The target is a response regulator receiver protein from Halobacteria.

Target sequence: MAPPDRIEHLLLAEDNPGDVRLTKELLKGWDRDPTVHVVSDGADALDFLHQSGEHGDAPRPDVVLLDLNLPRVDGTEVLRELDDDVRDIPVIVLSGTEPGGDKELDDLEDRVQAVAVKPLDVDVLDEVARSVQN

Starting nanobody, numbered sequentially along its chain: QVQLVESGGGSVQAGGSLRLSCAASGVTSDIRIMGWFRQAPGKQREFVAAIRLSDGSTYYADSVKGRFTITRDNAKNTMYLQMDSLKPEDTAVYYCNARELNPSLRTENYWGQGTQVTVSS

This is the structural model for those sequences.
């Protein structure tokens, strides 16, 4: 039995509606049943995480699922622009399957907890939750 | 080393059926999910269906839900994709996929060579 953890709020930053729906379907099979908050571009992701703009009352997420290919402000820029007080929120980068089709993390590798290929496998979430608990 | 070999591709008229097979060898406990992706000419490779090895849960892309069924043979490390009610837009090279979660929590992909499916109207 996995150690107890609390994943009550999950932020999904993803602009593709089909990928949002599939990720939500996969999360229904997960035993944590979090509230899933969806933003569709990097500027909204930053506002949500920083609790600013239209997201001033947003809850602090327990985990972020971040597609790097976001409009306006892409996911690598989101990672660079996070304020220090939210950088400890674990981030799972969602990648596609095309070799060379995704942005490289380079110096950002240390800022992400996991890199998962879409569609998300909830075992990745379990491993991230376990590693944060330790 | 994980090795994946697809078979069962071919040509069929719209409304027809095909069954793809993927024989897997070298599968370890680090392989958590297996599935099928497809790539039509000039398009990105896209998810079709997956099965989680720990509990047999299955997942489908919207475009194939209700028409395709993924299964596996517990004894032979062989995965199947039953494709019914085929449409011309299902025409693609279909790839068997296995995904390993490494200790750094990075997903690694293993791919077969692909098998062509052609659906004529």
């Amino acid at each position: 039995m996995a150690p107890p953890d609390r994943i009550e709020h999950l932020l999904l930053a993803e602009d593709n509606p089909g990928d949002v729906r599939l990720t939500k379907e996969l999360l229904k099979g997960w035993d944590r049943d979090p509230t899933v908050h969806v933003v569709s571009d990097g500027a909204d992701a930053l506002d949500f995480l920083h609790q600013s703009g239209e997201h001033g009352d947003a809850p602090r997420p327990d985990v972020v699922l971040l597609d790097l290919n976001l409009p306006r402000v892409d996911g690598t820029e989101v990672l660079r622009e996070l304020d220090d007080d939210v950088r400890d929120i674990p981030v799972i980068v969602l990648s596609g399957t095309e070799p060379g089709g995704d942005k490289e993390l380079d110096d950002l590798e240390d800022r992400v907890q996991a890199v998962a290929v879409k569609p998300l496998d909830v075992d990745v979430l379990d491993e991230v939750a376990r590693s944060v608990q330790n | 080393q994980v090795q994946l070999v697809e078979s069962g591709g071919g040509s069929v008229q719209a409304g027809g059926s095909l069954r793809l097979s993927c024989a897997a060898s070298g599968v370890t406990s680090d392989i958590r999910i297996m599935g099928w992706f497809r790539q039509a000419p000039g398009k990105q490779r896209e998810f079709v269906a997956a099965i989680r090895l720990s509990d047999g849960s299955t997942y489908y892309a919207d475009s194939v839900k209700g028409r395709f069924t993924i299964t596996r043979d517990n004894a032979k490390n062989t995965m199947y994709l039953q494709m019914d009610s085929l449409k011309p837009e299902d025409t693609a090279v279909y790839y068997c996929n296995a995904r390993e979660l490494n200790p750094s929590l990075r997903t690694e992909n293993y791919w077969g060579q692909g098998t062509q499916v052609t659906v004529s109207s």

Every structure and binding outcome here is a computational prediction, and none has been measured.

## Step 1: I33Q and N109Q

Is the I33Q, N109Q variant affinity-enhancing, affinity-reducing or neutral? Affinity-enhancing, by prediction, so it becomes the parent. The binder's N109 only grazes target V117, whereas the longer glutamine rests against it and hydrogen-bonds to the backbone of target T97. Binder position 33 stays in light contact. The glutamine's reach at 109 may explain the gain, though neither change is tested alone.

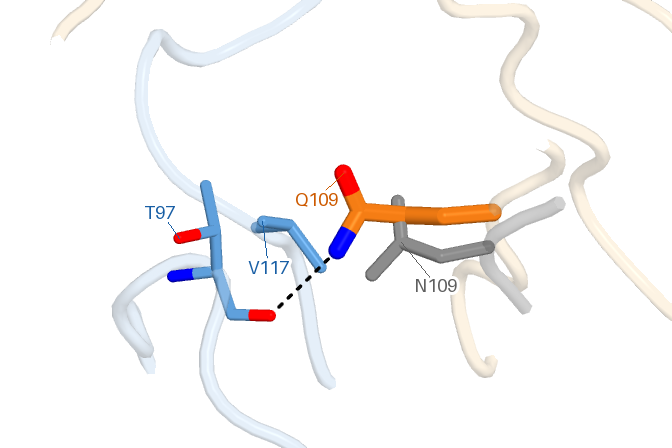
N109Q beside target T97 and V117, with the old side chain gray, the new one orange and target residues blue. Each close-up shows one of several predicted models, with close polar atoms joined by dashes; some don't hold up in repeat predictions, and the text doesn't count them.

## Step 2: S54I and R106F

Which direction does predicted binding move with S54I and R106F? Steeply downward, and the parent stays. Binder position 54 brushes target D123 either way. The binder's F106 lies against target E109, V112 and V115, but cannot replace arginine's salt bridge to E109, a likely cost.

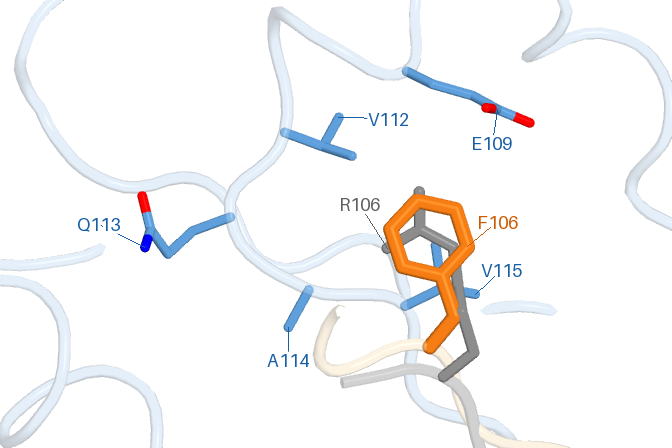
R106F near target E109, V112 and V115.

## Step 3: Q33M and S104R

Would the nanobody bind better or worse after Q33M and S104R? Better, the prediction says, and both changes carry forward. Methionine settles against target D121, which glutamine only skims. R104 trades serine's faint touch on target Q113 for a salt bridge to target E109. Closer packing, charge pairing or both could be responsible.

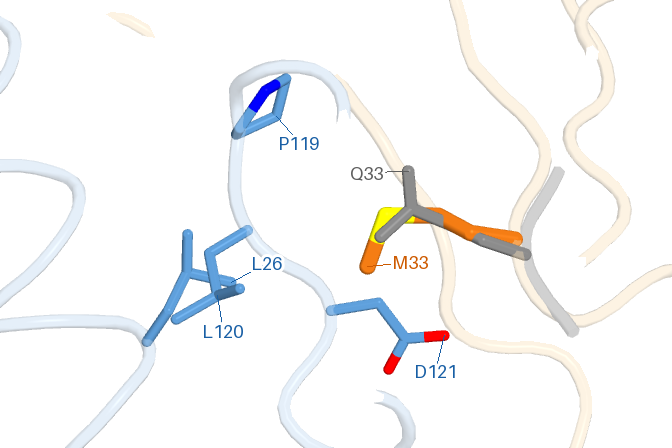
Q33M beside target P119, L120 and D121.

## Step 4: R52Y and R106G

If we make R52Y and R106G, do we lose affinity? Yes, predicted affinity falls sharply. In the parent, R52 forms salt bridges with target D121 and D123, while R106 pairs with target E109 and hydrogen-bonds to the nearby backbone. The variant cannot be placed reliably on the target, plausibly because both acidic sites lose an arginine partner. We keep the parent.

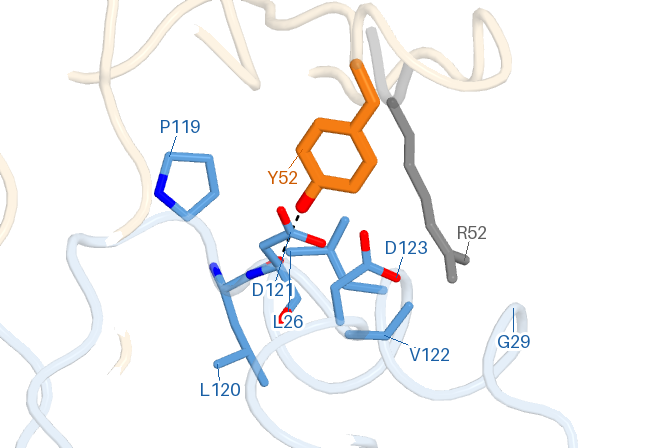
R52Y near target D121, V122 and D123.

## Step 5: S54D and R106F

How should we classify S54D with R106F: enhancing, reducing or neutral? Affinity-reducing, as modelled, so neither is kept. The binder's D54 puts a negative charge near target D123. F106 lies against target V112, A114 and V115 but gives up arginine's hydrogen bonds, and target E109 loses its salt bridges to binder positions 104 and 106. Repulsion and lost pairing may both contribute.

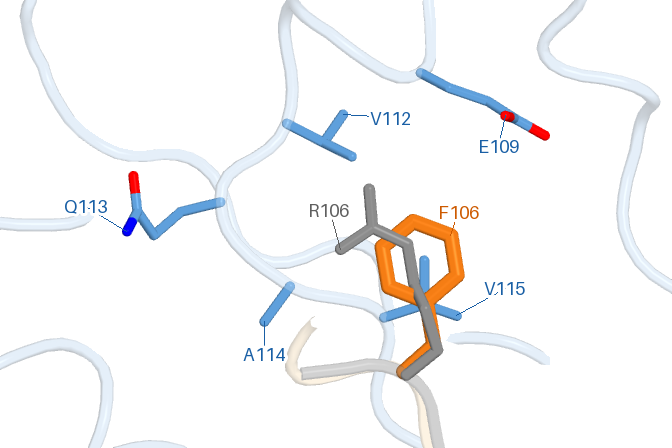
R106F among target E109, V112, A114 and V115.

## Step 6: M33I, P103S and T107H

Where does binding move with M33I, P103S and T107H? Nowhere much; the prediction stays about flat, and the parent stands. Isoleucine loses methionine's contact with target D121, and binder position 103 has no lasting contact either way. H107 preserves the backbone hydrogen bond to target V115 and the packing against A116 and V117, which may be why the swap is tolerated.

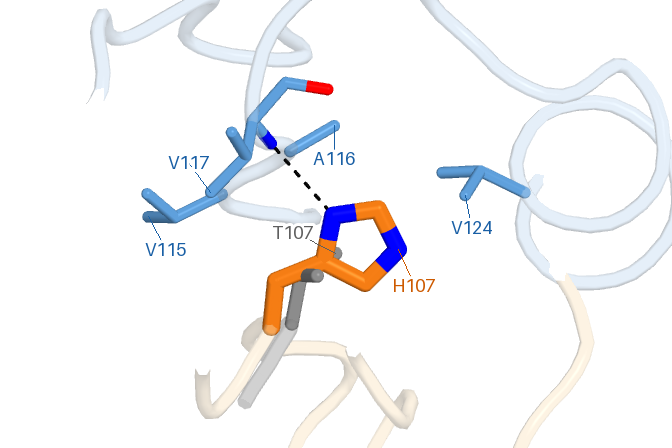
T107H along target V115, A116 and V117.

## Step 7: S54T and L101Y

Should we expect better or worse binding after S54T and L101Y? Far worse, by prediction, so both are dropped. Threonine, like serine, hardly reaches target D123. Y101 keeps leucine's contact with target V124 but not E127, which also loses its salt bridge to binder R32. Binder L105 loses contact with target V128 too, suggesting that the bulky ring disturbs the fit along this helix.

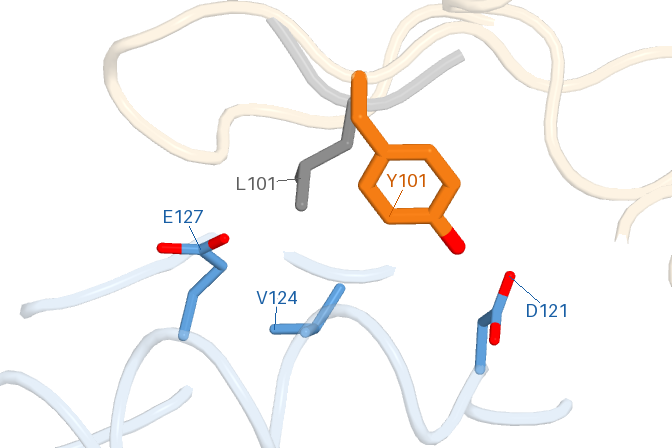
L101Y beside target V124 and E127.

## Step 8: L101R and L105V

Do L101R and L105V cost us affinity? Yes, computed affinity drops a long way, and the parent remains. R101 gains a salt bridge to target E127, but binder R32 loses its own, and binder R104 parts from target E109. V105 retains the backbone bond to target V115 while losing leucine's packing against A114, E127 and V128. A new charge pair apparently cannot make up for these losses.

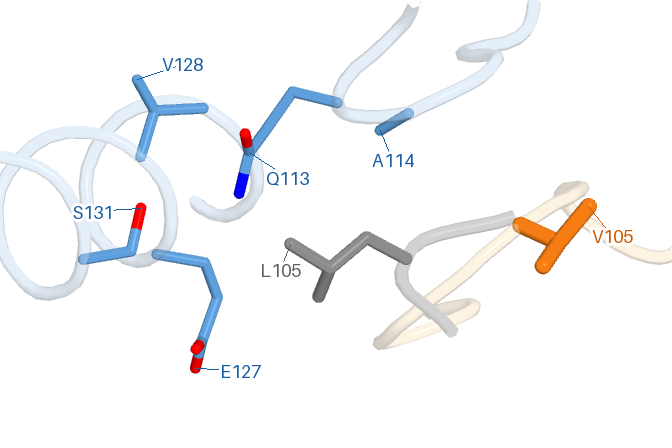
L105V near target A114, E127 and V128.

## Step 9: Y59V and L105D

Do Y59V and L105D enhance affinity, reduce it or leave it alone? They are predicted to reduce it greatly, and neither is kept. V59 still meets target L26. D105, however, holds no lasting contact, not even the backbone bond to target V115. A carboxylate probably suits this spot poorly, with the target's nonpolar A114 and V128 and acidic E127 around it.

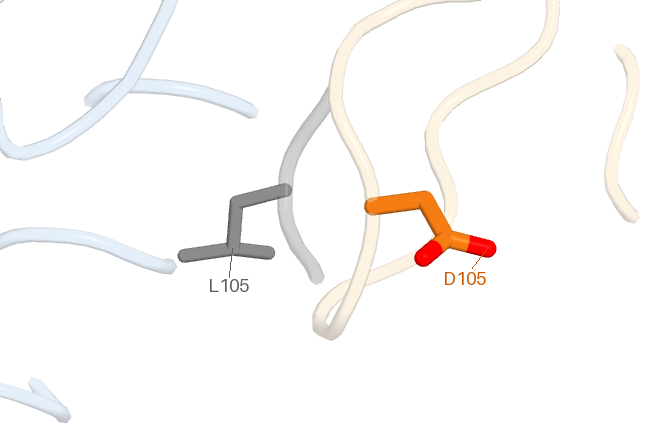
L105D, with the old binder laid onto the new pose and no target residue near enough to draw.

## Step 10: D30S, S54G and R99E

Which way does binding go with D30S, S54G and R99E? Upward, as computed, and this variant becomes the parent. Neither S30 nor G54 keeps a steady contact with the target. E99 gives up arginine's hydrogen bonds to the backbone of target V117, K118 and P119, and sits near the like-charged D121. Elsewhere, binder R106 gains contact with target A114, and a hydrogen bond from binder T107 shifts from target V115 to V117. These contacts do not explain the gain, and no single change can take credit.

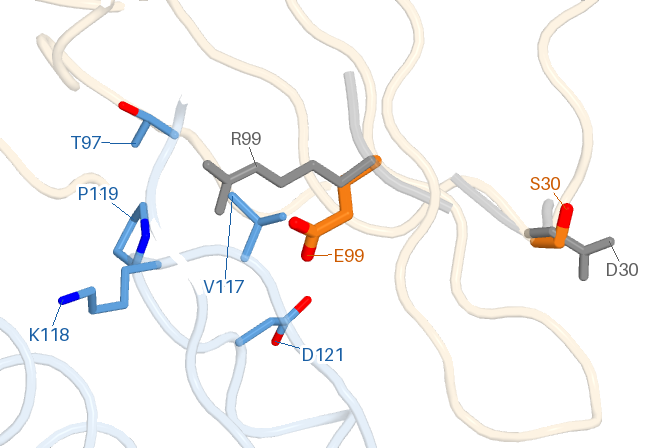
R99E and D30S, shown with target V117, K118, P119 and D121.

## Step 11: L101P and Q109D

Would binding be better or worse after L101P and Q109D? Much worse, the modelling suggests, so the parent stays. Its L101 rests against target V124 and E127, and its Q109 against target V117; the variant yields no trustworthy bound structure. Proline may distort the CDR3 loop, and aspartate adds negative charge against an acidic target.

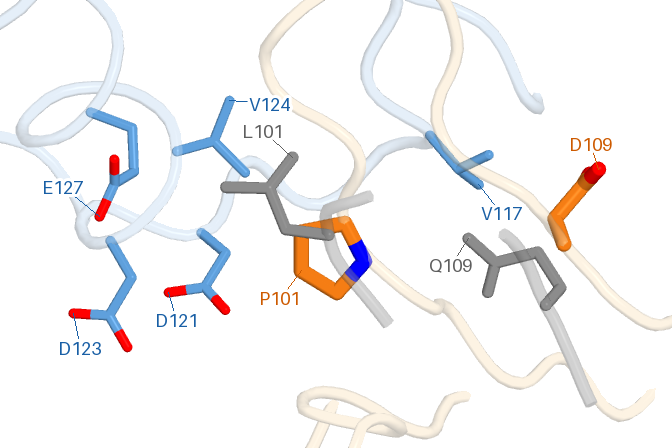
L101P and Q109D with target V117, V124 and E127.

## Step 12: Y59T and R104G

If we make Y59T and R104G, is affinity lost? Yes, predicted affinity falls heavily, and we discard both. Threonine keeps tyrosine's contact with target L26 but not E25. In this parent R104 only grazes target Q113, as glycine does. The smaller side chain at 59 or a floppier CDR3 could matter, though the contacts hardly account for so large a drop.

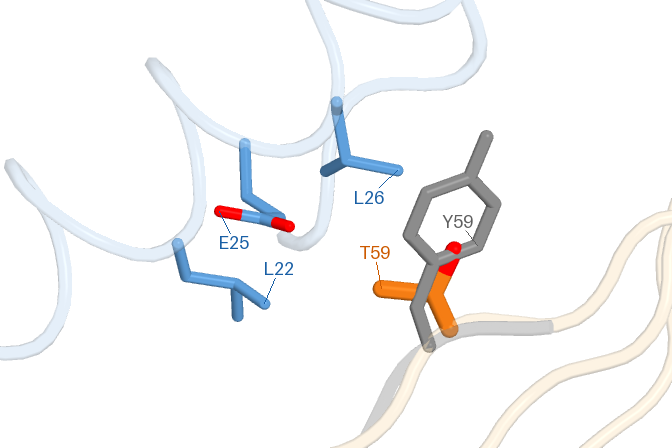
Y59T beside target L22, E25 and L26.

## Step 13: Y59L and L105Y

Is the Y59L, L105Y variant enhancing, reducing or neutral? Strongly affinity-reducing in the prediction, leaving the parent in place. No dependable arrangement of the complex emerges, so we can only reason from the old contacts. Tyrosine may be too large for leucine's place among target A114, E127 and V128, while L59 may cover target E25 and L26 less well.

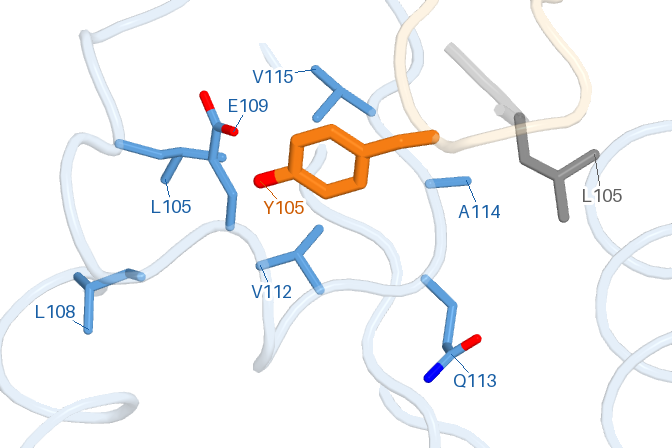
The binder's L105Y near target E109, V112, A114 and V115.

## Step 14: L101Y, R106M and T107Y

In which direction do L101Y, R106M and T107Y move binding? Far downward, by prediction, and none carries forward. Again the bound structure is too uncertain to read. Methionine cannot reproduce R106's salt bridge to target E109 or its side-chain hydrogen bonds, and the tyrosines may crowd target V124 and A116.

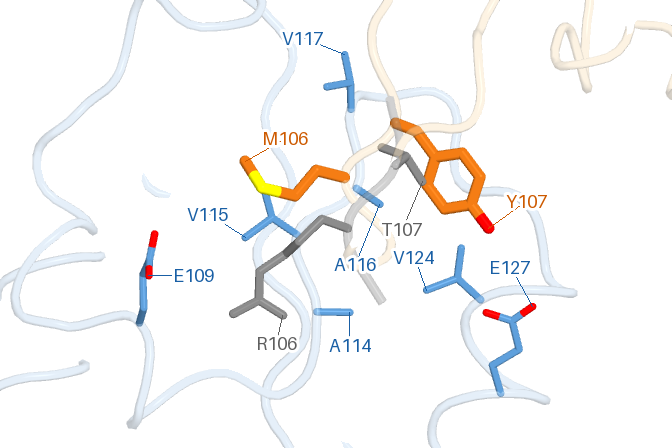
R106M and T107Y with target E109, V115, A116 and V117.

## Step 15: Y59F and T107N

Does the nanobody bind better or worse with Y59F and T107N? Far worse, as modelled, so the parent is retained. F59 keeps contact with target L26 but loses E25. N107 holds the backbone bond to target V115, yet loses threonine's packing against A116 and its hydrogen bond to the V117 backbone. Either modest-looking change could be costly.

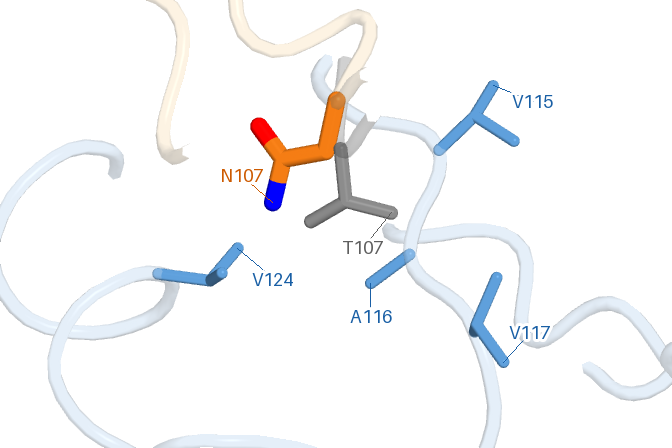
T107N along target V115, A116 and V117.

## What this target wants

The best design comes from step 10 and is predicted to bind far better than the start, with a confidently modelled interface. It carries D30S, I33M, S54G, R99E, S104R and N109Q.

Final sequence: QVQLVESGGGSVQAGGSLRLSCAASGVTSSIRMMGWFRQAPGKQREFVAAIRLGDGSTYYADSVKGRFTITRDNAKNTMYLQMDSLKPEDTAVYYCNAEELNPRLRTEQYWGQGTQVTVSS

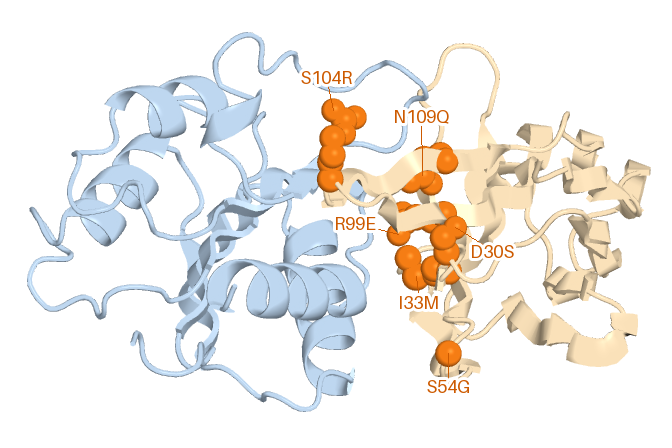
The whole final complex, with the target pale blue, the binder pale orange and side chains that differ from the start as orange spheres.

The predictions favor a CDR3 that pairs with the target's strand, the backbones of binder 105 and 107 bonding to target V115. They favor leucines at binder 101 and 105 against the target helix bearing V124, E127 and V128, and threonine at 107, where histidine also seems tolerated.

Around that core, they favor arginines facing the target's acids: binder R106 for E109, R52 for D121 and D123, and R32 for D123 and E127. Binder Y59 covers target E25 and L26, M33 meets target P119 and D121, and Q109 meets target V117. The framework adds F37 against target T97, F47 against L22 and P119, and salt bridges from D62 and K65 to target R21 and E25.

Because changes always come in groups, each preference is an inference, and binder E99 shows that a nearby like charge need not prevent a gain. Still, every variant that replaces binder Y59, L101, L105 or R106 fares worse, so the predictions favor leaving those side chains alone, especially avoiding charge or aromatic bulk at the leucines and loss of the positive charge at 106.